Target, a RICIN domain-containing protein from an unclassified Streptomyces: MAGSPPDGVYLVRNDASGLYMELADANLGPNVPIVGAIASKLAGQQWEVTAFHDDDPTEAGDDNAYTIKSKVGDVYVGERASRRIPPRLGSRATPTAWIIEYVDEGTVRVRSPRSGDVFDLSGGDDGPEILLVEWNGRATQRWILEAV

Starting nanobody, numbered sequentially along the chain: QVQLVESGGGLVQAGGSLRLSCAASGNISSKIRMGWYRQTPGSQRELVATIGGRNLDDAGNTNYVDSVKGRFTISGDNAKNTVYLQMSSLKPEDTAVYYCNLDKYDYSSGDVYNYWGQGTQVTVSS

This is the structural model for those sequences.
């Protein structure tokens, strides 16, 4: 099945901006922003992407759920505890599930199984936080997984 | 409810080997991942090895912390919902409490449930 990335450690690059998903300041606290940043390739930009696997694969492929864990330490990409709209990504001490699926050759979207919203890095302003917003197909919502 | 039972810890001399086992029981019909973590007093719990992917007994879906690569091997038995950690060429710095971990993904809610064993002590003497 060619529709799912293999488990591994990745740099996660936004297709629109070329910025990389980063745990802000390599901070292991809860609710730390997950941001887009210029490539450093340090642990704060390295992510363990690991699927929950079924024992009964299908020919059509399926929505594999993954967790995304920082290589800095024992924190996961989740939704920040916040009243802001749209919601923002942040660090969590417990794992959060994400659906990772190819949307064209070489790029993926990352989708919440809970809301259907996707990771979006609109960029441009001083607040480079990754948001959860409705899928619109733009490059700000497309990501390239670069194996480390 | 999921319960995890670790076994196989103990005292061993440097250079020796141990095999840890973790058997999972209870409601495990959902997607799962299993792994081993270790902890010394005063430190954060450290990932040692995980096994995930389509099949718990698929060696291609393993991850290891750098300090144990080439020395430790994680494997699984899907039929028994059991994972093993074969520990070889043990060093005093491997001394820790080793915890079994299971993450369970619930399709209906989209939530992950996280379970831990009680831990098993591994002591490596020089």
């Amino acid at each position: 099945m060619a529709g799912s990335p293999p488990d591994g450690v990745y740099l996660v690059r936004n297709d629109a901006s070329g910025l990389y998903m980063e745990l802000a300041d390599a901070n292991l606290g809860p609710n730390v922003p997950i941001v887009g940043a210029i490539a450093s390739k340090l642990a704060g930009q390295q992510w363990e992407v690991t699927a929950f696997h079924d024992d009964d694969p299908t020919e059509a492929g399926d929505d594999n759920a993954y967790t995304i864990k920082s290589k800095v330490g024992d924190v996961y990409v989740g939704e920040r505890a916040s009243r802001r709209i749209p919601p923002r990504l942040g660090s969590r001490a417990t794992p959060t599930a994400w659906i990772i699926e190819y949307v064209d050759e070489g790029t993926v979207r990352v989708r919440s199984p809970r809301s259907g919203d996707v990771f979006d890095l609109s960029g441009g302003d001083d607040g480079p936080e990754i948001l959860l917003v409705e899928w619109n197909g733009r490059a700000t919502q497309r990501w390239i997984l670069e194996a480390v | 409810q999921v319960q995890l039972v670790e076994s196989g810890g103990g005292l061993v001399q440097a250079g020796g080997s141990l095999r840890l086992s973790c058997a999972a029981s209870g409601n495990i019909s959902s997607k799962i991942r299993m792994g081993w973590y270790r902890q010394t007093p005063g430190s954060q719990r450290e990932l040692v090895a995980t096994i995930g992917g389509r099949n718990l007994d698929d060696a291609g879906n393993t991850n290891y912390v750098d300090s144990v690569k080439g020395r430790f091997t994680i494997s699984g038995d899907n039929a028994k919902n059991t994972v093993y950690l074969q520990m070889s060429s043990l060093k005093p710095e491997d001394t820790a409490v080793y915890y079994c971990n299971l993450d369970k993904y619930d399709y209906s809610s989209g939530d992950v449930y996280n379970y831990w064993g009680q831990g098993t002590q591994v002591t490596v003497s020089s």

All structures and binding outcomes here were predictions from modeled complexes, not measurements.

G110Y conferred a predicted affinity that trailed that of the starting design. Gly110, in the binder's CDR3, had hydrogen-bonded through its backbone to target Arg114. Tyrosine may have restricted the loop, but the variant could not be placed reliably, and the substitution was dropped.

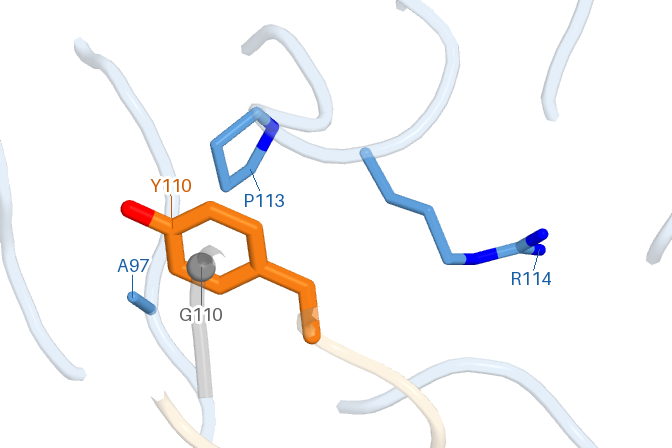
G110Y near target Ala97, Pro113 and Arg114, with the old residue gray, the new orange and the target's blue. Each close-up shows one of several predicted models, with close polar atoms joined by dashes; some don't hold up in repeat predictions, and the text doesn't count them.

The K31P/R33S variant's predicted affinity decreased sharply. In CDR1, Lys31 had formed a salt bridge with target Asp54, while Arg33 lay against target Phe52 and hydrogen-bonded to Thr67 and the Thr50 backbone. No dependable complex emerged. Proline lacks the charge and serine the reach, so either could have been responsible.

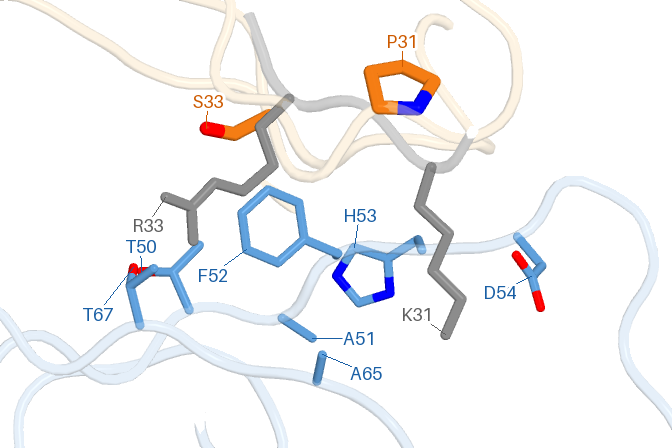
K31P/R33S overlaid on the earlier pose, near target Thr50, Phe52, Asp54 and Thr67.

With G52R/Y105R, the modeled complex seemed far more loosely bound, and its geometry was uncertain. CDR2 Gly52 had only grazed target His53, but CDR3 Tyr105 had covered target Phe52, Ala65 and Ala97. A charge probably suited that nonpolar patch poorly, although the other arginine may also have crowded CDR2.

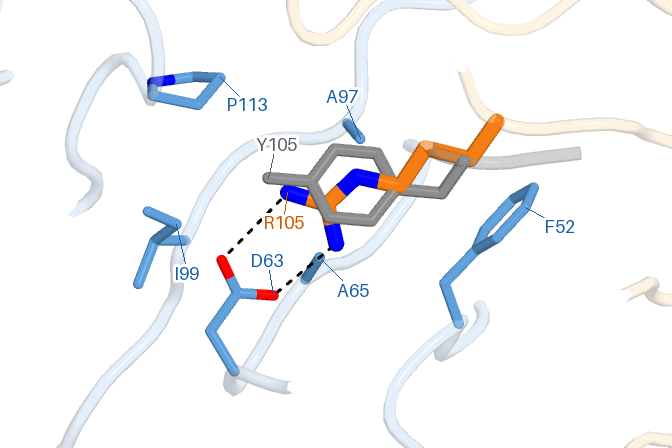
Y105R near target Phe52, Ala65 and Ala97.

The Y105F/D111P variant's computed affinity sank far below that of the starting design, with no clear binding mode. Phenylalanine kept the ring that binder Tyr105 had laid on the target, and CDR3 Asp111 had scarcely reached target Arg114, so the contacts explained little. Proline may have distorted the loop, or the missing hydroxyl may have mattered.

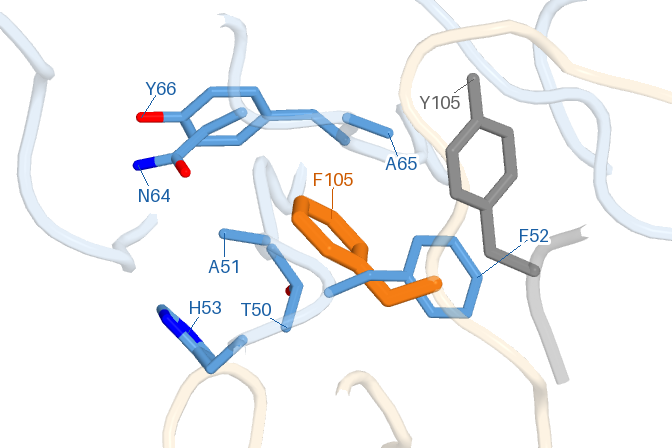
Y105F overlaid on the earlier pose, near target Phe52 and Ala65.

The I32S/G53T variant was predicted to bind much worse. CDR1 Ile32 had merely brushed target Phe52, as CDR2 Gly53 had target His53. Such marginal contacts did not account for the variant's lack of a defined fit; altered loop shapes were one possibility.

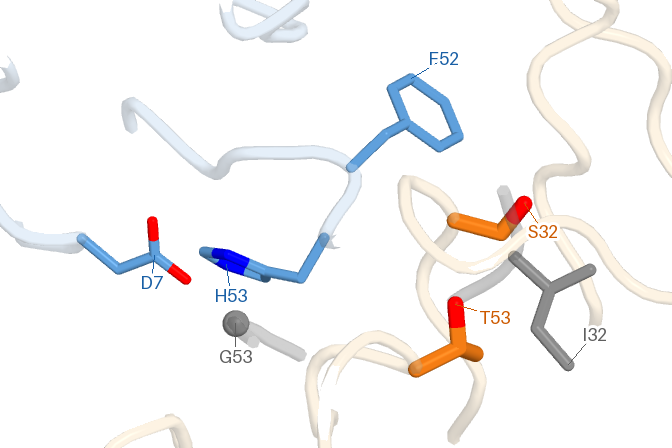
I32S/G53T overlaid on the earlier pose, near target Phe52 and His53.

For K31R/R54T, the computed verdict was strongly destabilizing for binding. Binder Lys31 had rested along target Phe52, His53 and Asp54, and CDR2 Arg54 at the edge of the same acidic loop. Arginine preserved the charge at binder position 31, so its shape or the charge lost at 54 may have hurt, but there was no reliable structure to decide from.

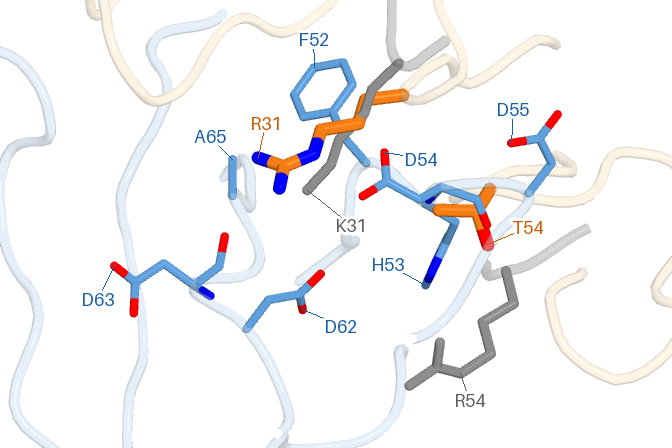
K31R/R54T overlaid on the earlier pose, near target His53, Asp54 and Asp55.

The predicted affinity conferred by G110Y/D111E exceeded that of the starting design, making this the best design so far. Binder Tyr110 traded glycine's backbone hydrogen bond for packing against target Pro113 and Arg114, and binder Glu111 formed a salt bridge with that arginine, which aspartate had hardly reached. Binder Ser109 gained a backbone hydrogen bond to it as well, and framework Leu47 met target Glu48. Since G110Y alone had been unfavorable, glutamate made the difference in this background, plausibly through the reach of its extra methylene.

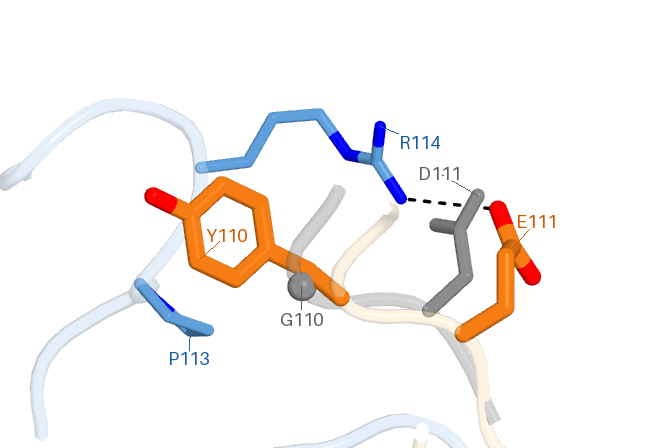
G110Y/D111E beside target Pro113 and Arg114.

The K31M/Y110W variant's predicted affinity fell steeply from that new level, leaving no trustworthy arrangement. Methionine could not keep binder Lys31's salt bridge to target Asp54, and tryptophan may have been too large where binder Tyr110 met target Pro113 and Arg114. The two effects could not be separated.

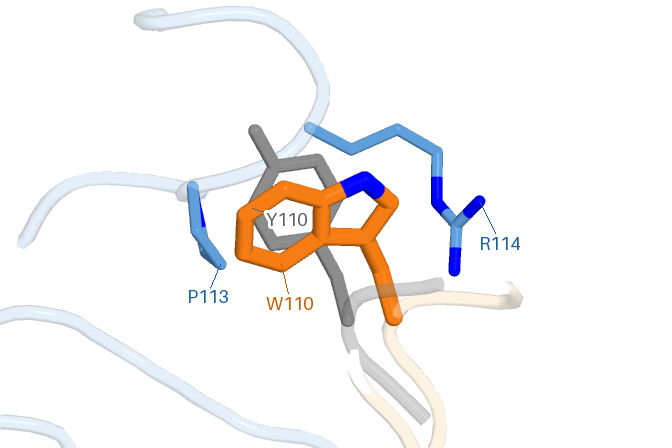
Y110W overlaid on the earlier pose, beside target Pro113 and Arg114.

With Y107F/N114F, the modeled complex seemed much looser and was poorly defined. In the best design so far, CDR3 Tyr107 hydrogen-bonded to target Asp62, and CDR3 Asn114 leaned on target Pro95. Both substitutions removed polar groups, so either a lost hydrogen bond or added bulk beside the proline could have been costly.

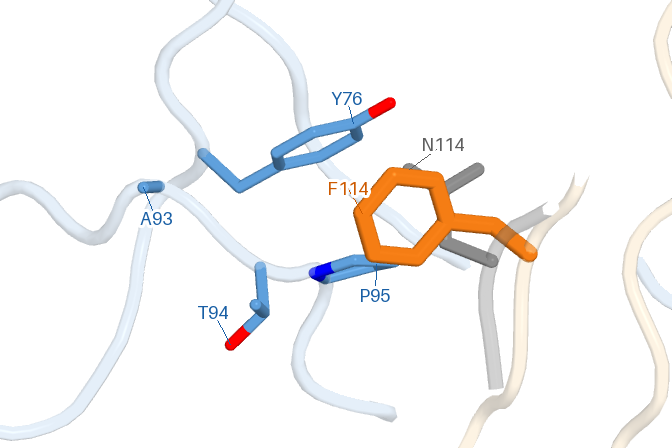
N114F near target Tyr76 and Pro95.

The R54Y/N114I variant's expected affinity dropped far below that of the best design so far. Binder Arg54 had by then formed salt bridges with target Asp56 and Glu59, which tyrosine could not replace. Branched isoleucine may also have fitted badly against target Pro95, though the model was too uncertain to show it.

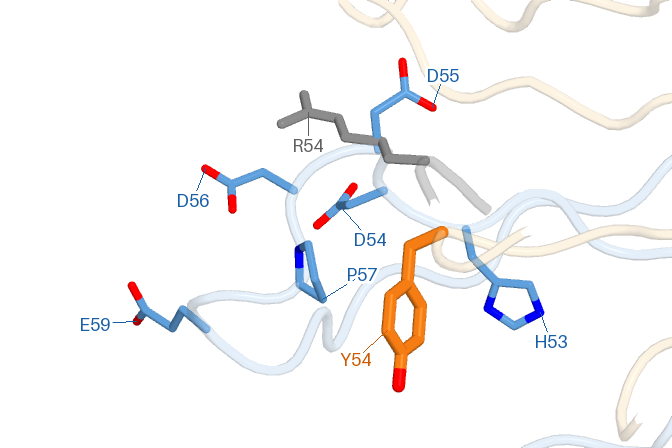
R54Y near target Asp55, Asp56 and Glu59.

The Y105M/Y110L variant was predicted to bind far worse, and found no convincing position on the target. Both CDR3 rings were gone, one from target Phe52, Ala65 and Ala97, the other from target Pro113 and Arg114. Aliphatic side chains perhaps covered one or both surfaces less well.

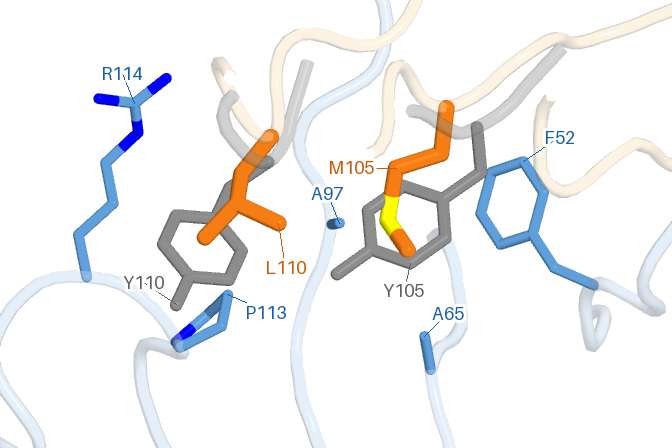
Y105M/Y110L near target Phe52, Ala65, Ala97, Pro113 and Arg114.

R33Y/E111L was computed to be severely destabilizing for binding. Leucine could not maintain binder Glu111's salt bridge to target Arg114, and tyrosine may have been too bulky where binder Arg33 had hydrogen-bonded to target Thr50 and Thr67. Without a credible complex, neither could be singled out.

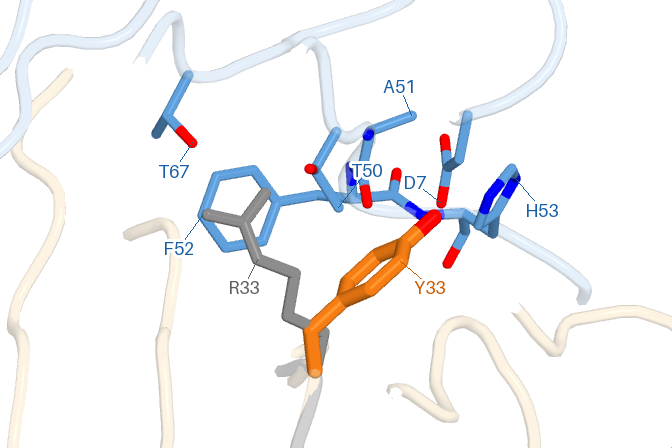
R33Y overlaid on the earlier pose, near target Thr50, Phe52 and Thr67.

N55K/D103V gave a predicted affinity above that of the best design so far, and both substitutions were kept. CDR2 Lys55 settled against target Asp55, which asparagine had only skimmed, bringing positive charge to an acidic loop. CDR3 Val103 touched target Phe52 as aspartate had, but was presumably a better neighbor for a nonpolar ring. Either could have driven the gain. Elsewhere, binder Tyr37 gained a hydrogen bond to target Glu48, binder Val112 reached target Thr96, and the backbone hydrogen bond to target Arg114 passed from binder Ser109 to Tyr110.

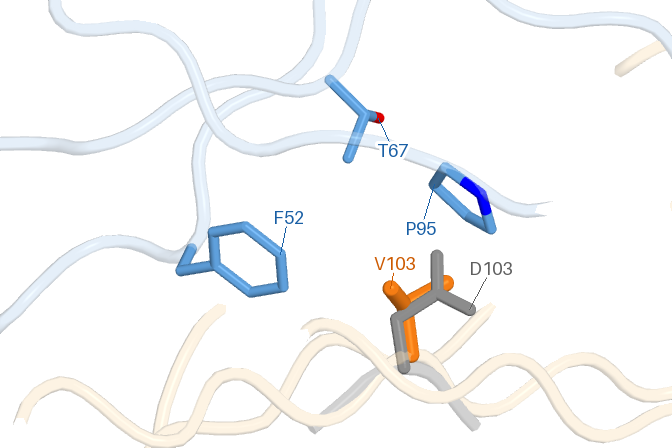
D103V near target Phe52, Thr67 and Pro95.

The T50S/N114M variant's predicted affinity decreased, and the pair was not kept. In CDR2, serine gave up threonine's faint contact with target Thr50. Binder Met114 lay against target Tyr76 and Pro95 but lacked the hydrogen bond that Asn114 had by then made to that tyrosine. Framework Tyr37 lost its hold on target Glu48 and Lys69, and framework Asn63 left target Asp7. These losses apparently outweighed binder Ser109's restored bond to target Arg114.

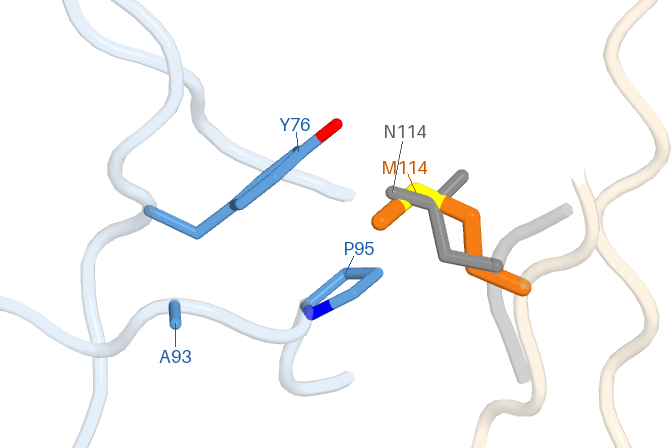
N114M near target Tyr76, Ala93 and Pro95.

With R33H, the modeled complex seemed more tightly bound, and this became the best design so far. Binder His33 gave up arginine's hydrogen bond to the target Thr50 backbone but kept the one to Thr67, and its packing extended from target Thr50 to Ala51 and Phe52. A compact polar ring probably suited this partly aromatic, partly polar spot. Binder Asn63 also gained contact with target Gly8, while binder Gln44 left target Gly73 and binder Tyr110 lost its backbone bond to target Arg114.

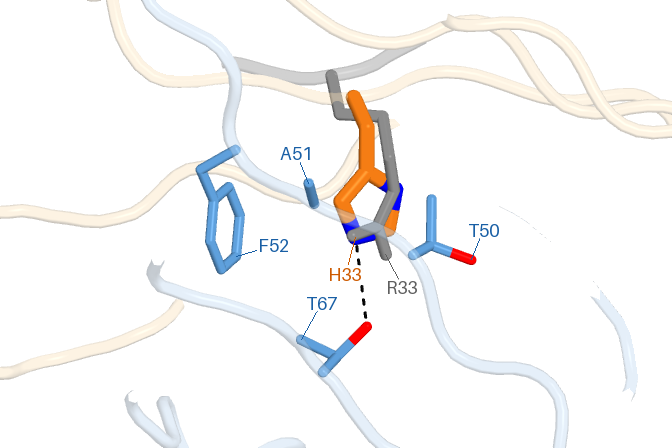
R33H near target Thr50, Ala51, Phe52 and Thr67.

The K104I/S109T variant's computed affinity rose above that of the best design so far, and both substitutions were retained. CDR3 Ile104 remained as marginal to target Phe52 as lysine had been. Binder Thr109 lacked the backbone bond to target Arg114 that serine could make, and binder Lys31 lost its salt bridge to target Asp54. The contacts did not explain the improvement.

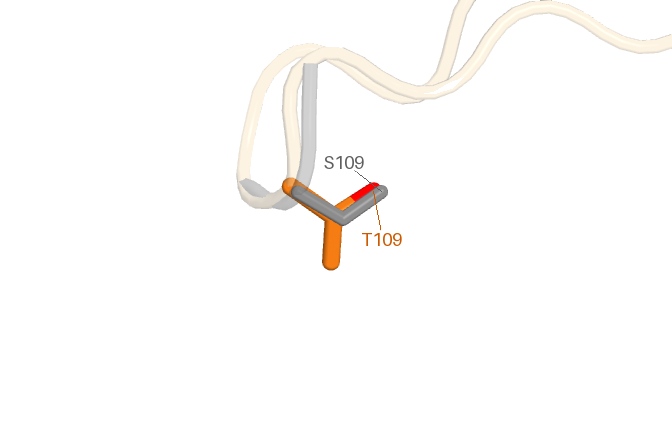
S109T, with no target residue close enough to be drawn.

The best design overall, predicted to bind far better than the start, carried R33H/N55K/D103V/K104I/S109T/G110Y/D111E: QVQLVESGGGLVQAGGSLRLSCAASGNISSKIHMGWYRQTPGSQRELVATIGGRKLDDAGNTNYVDSVKGRFTISGDNAKNTVYLQMSSLKPEDTAVYYCNLVIYDYSTYEVYNYWGQGTQVTVSS

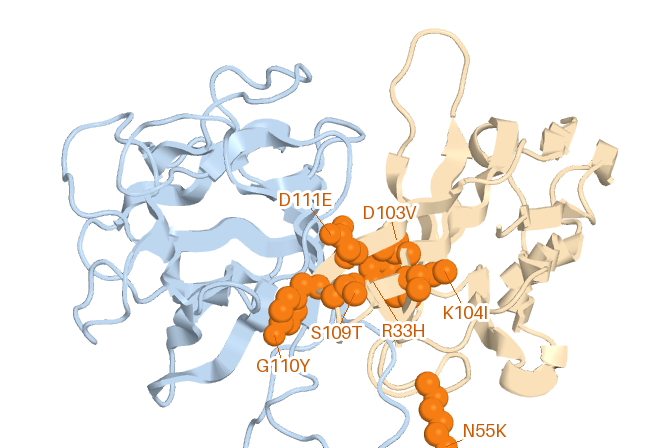
The final complex, with the target pale blue, the binder pale orange and the substituted side chains as orange spheres.

The predictions favored covering the target's nonpolar surface at Phe52, Ala65, Pro95 and Ala97 with the binder's Val103, Tyr105 and Val112, alongside a compact polar ring, His33, that hydrogen-bonded to target Thr67. At target Pro113 and Arg114, they favored binder Tyr110 when accompanied by the longer acid Glu111. Around this core, the preferred design placed Lys55 against the target's acidic loop and kept polar partners: binder Asn114 for target Tyr76, framework Tyr37 for target Glu48, and framework Arg45 for target Asp74.

The predictions disfavored G110Y alone, along with designs that replaced binder Lys31, Arg54 or Tyr105, enlarged the binder's glycines at 52 or 53, put serine or tyrosine at 33, removed the acid at 111, or made 114 hydrophobic. Apart from G110Y, those substitutions all came in pairs, so the caution applied to the combinations more firmly than to any single position.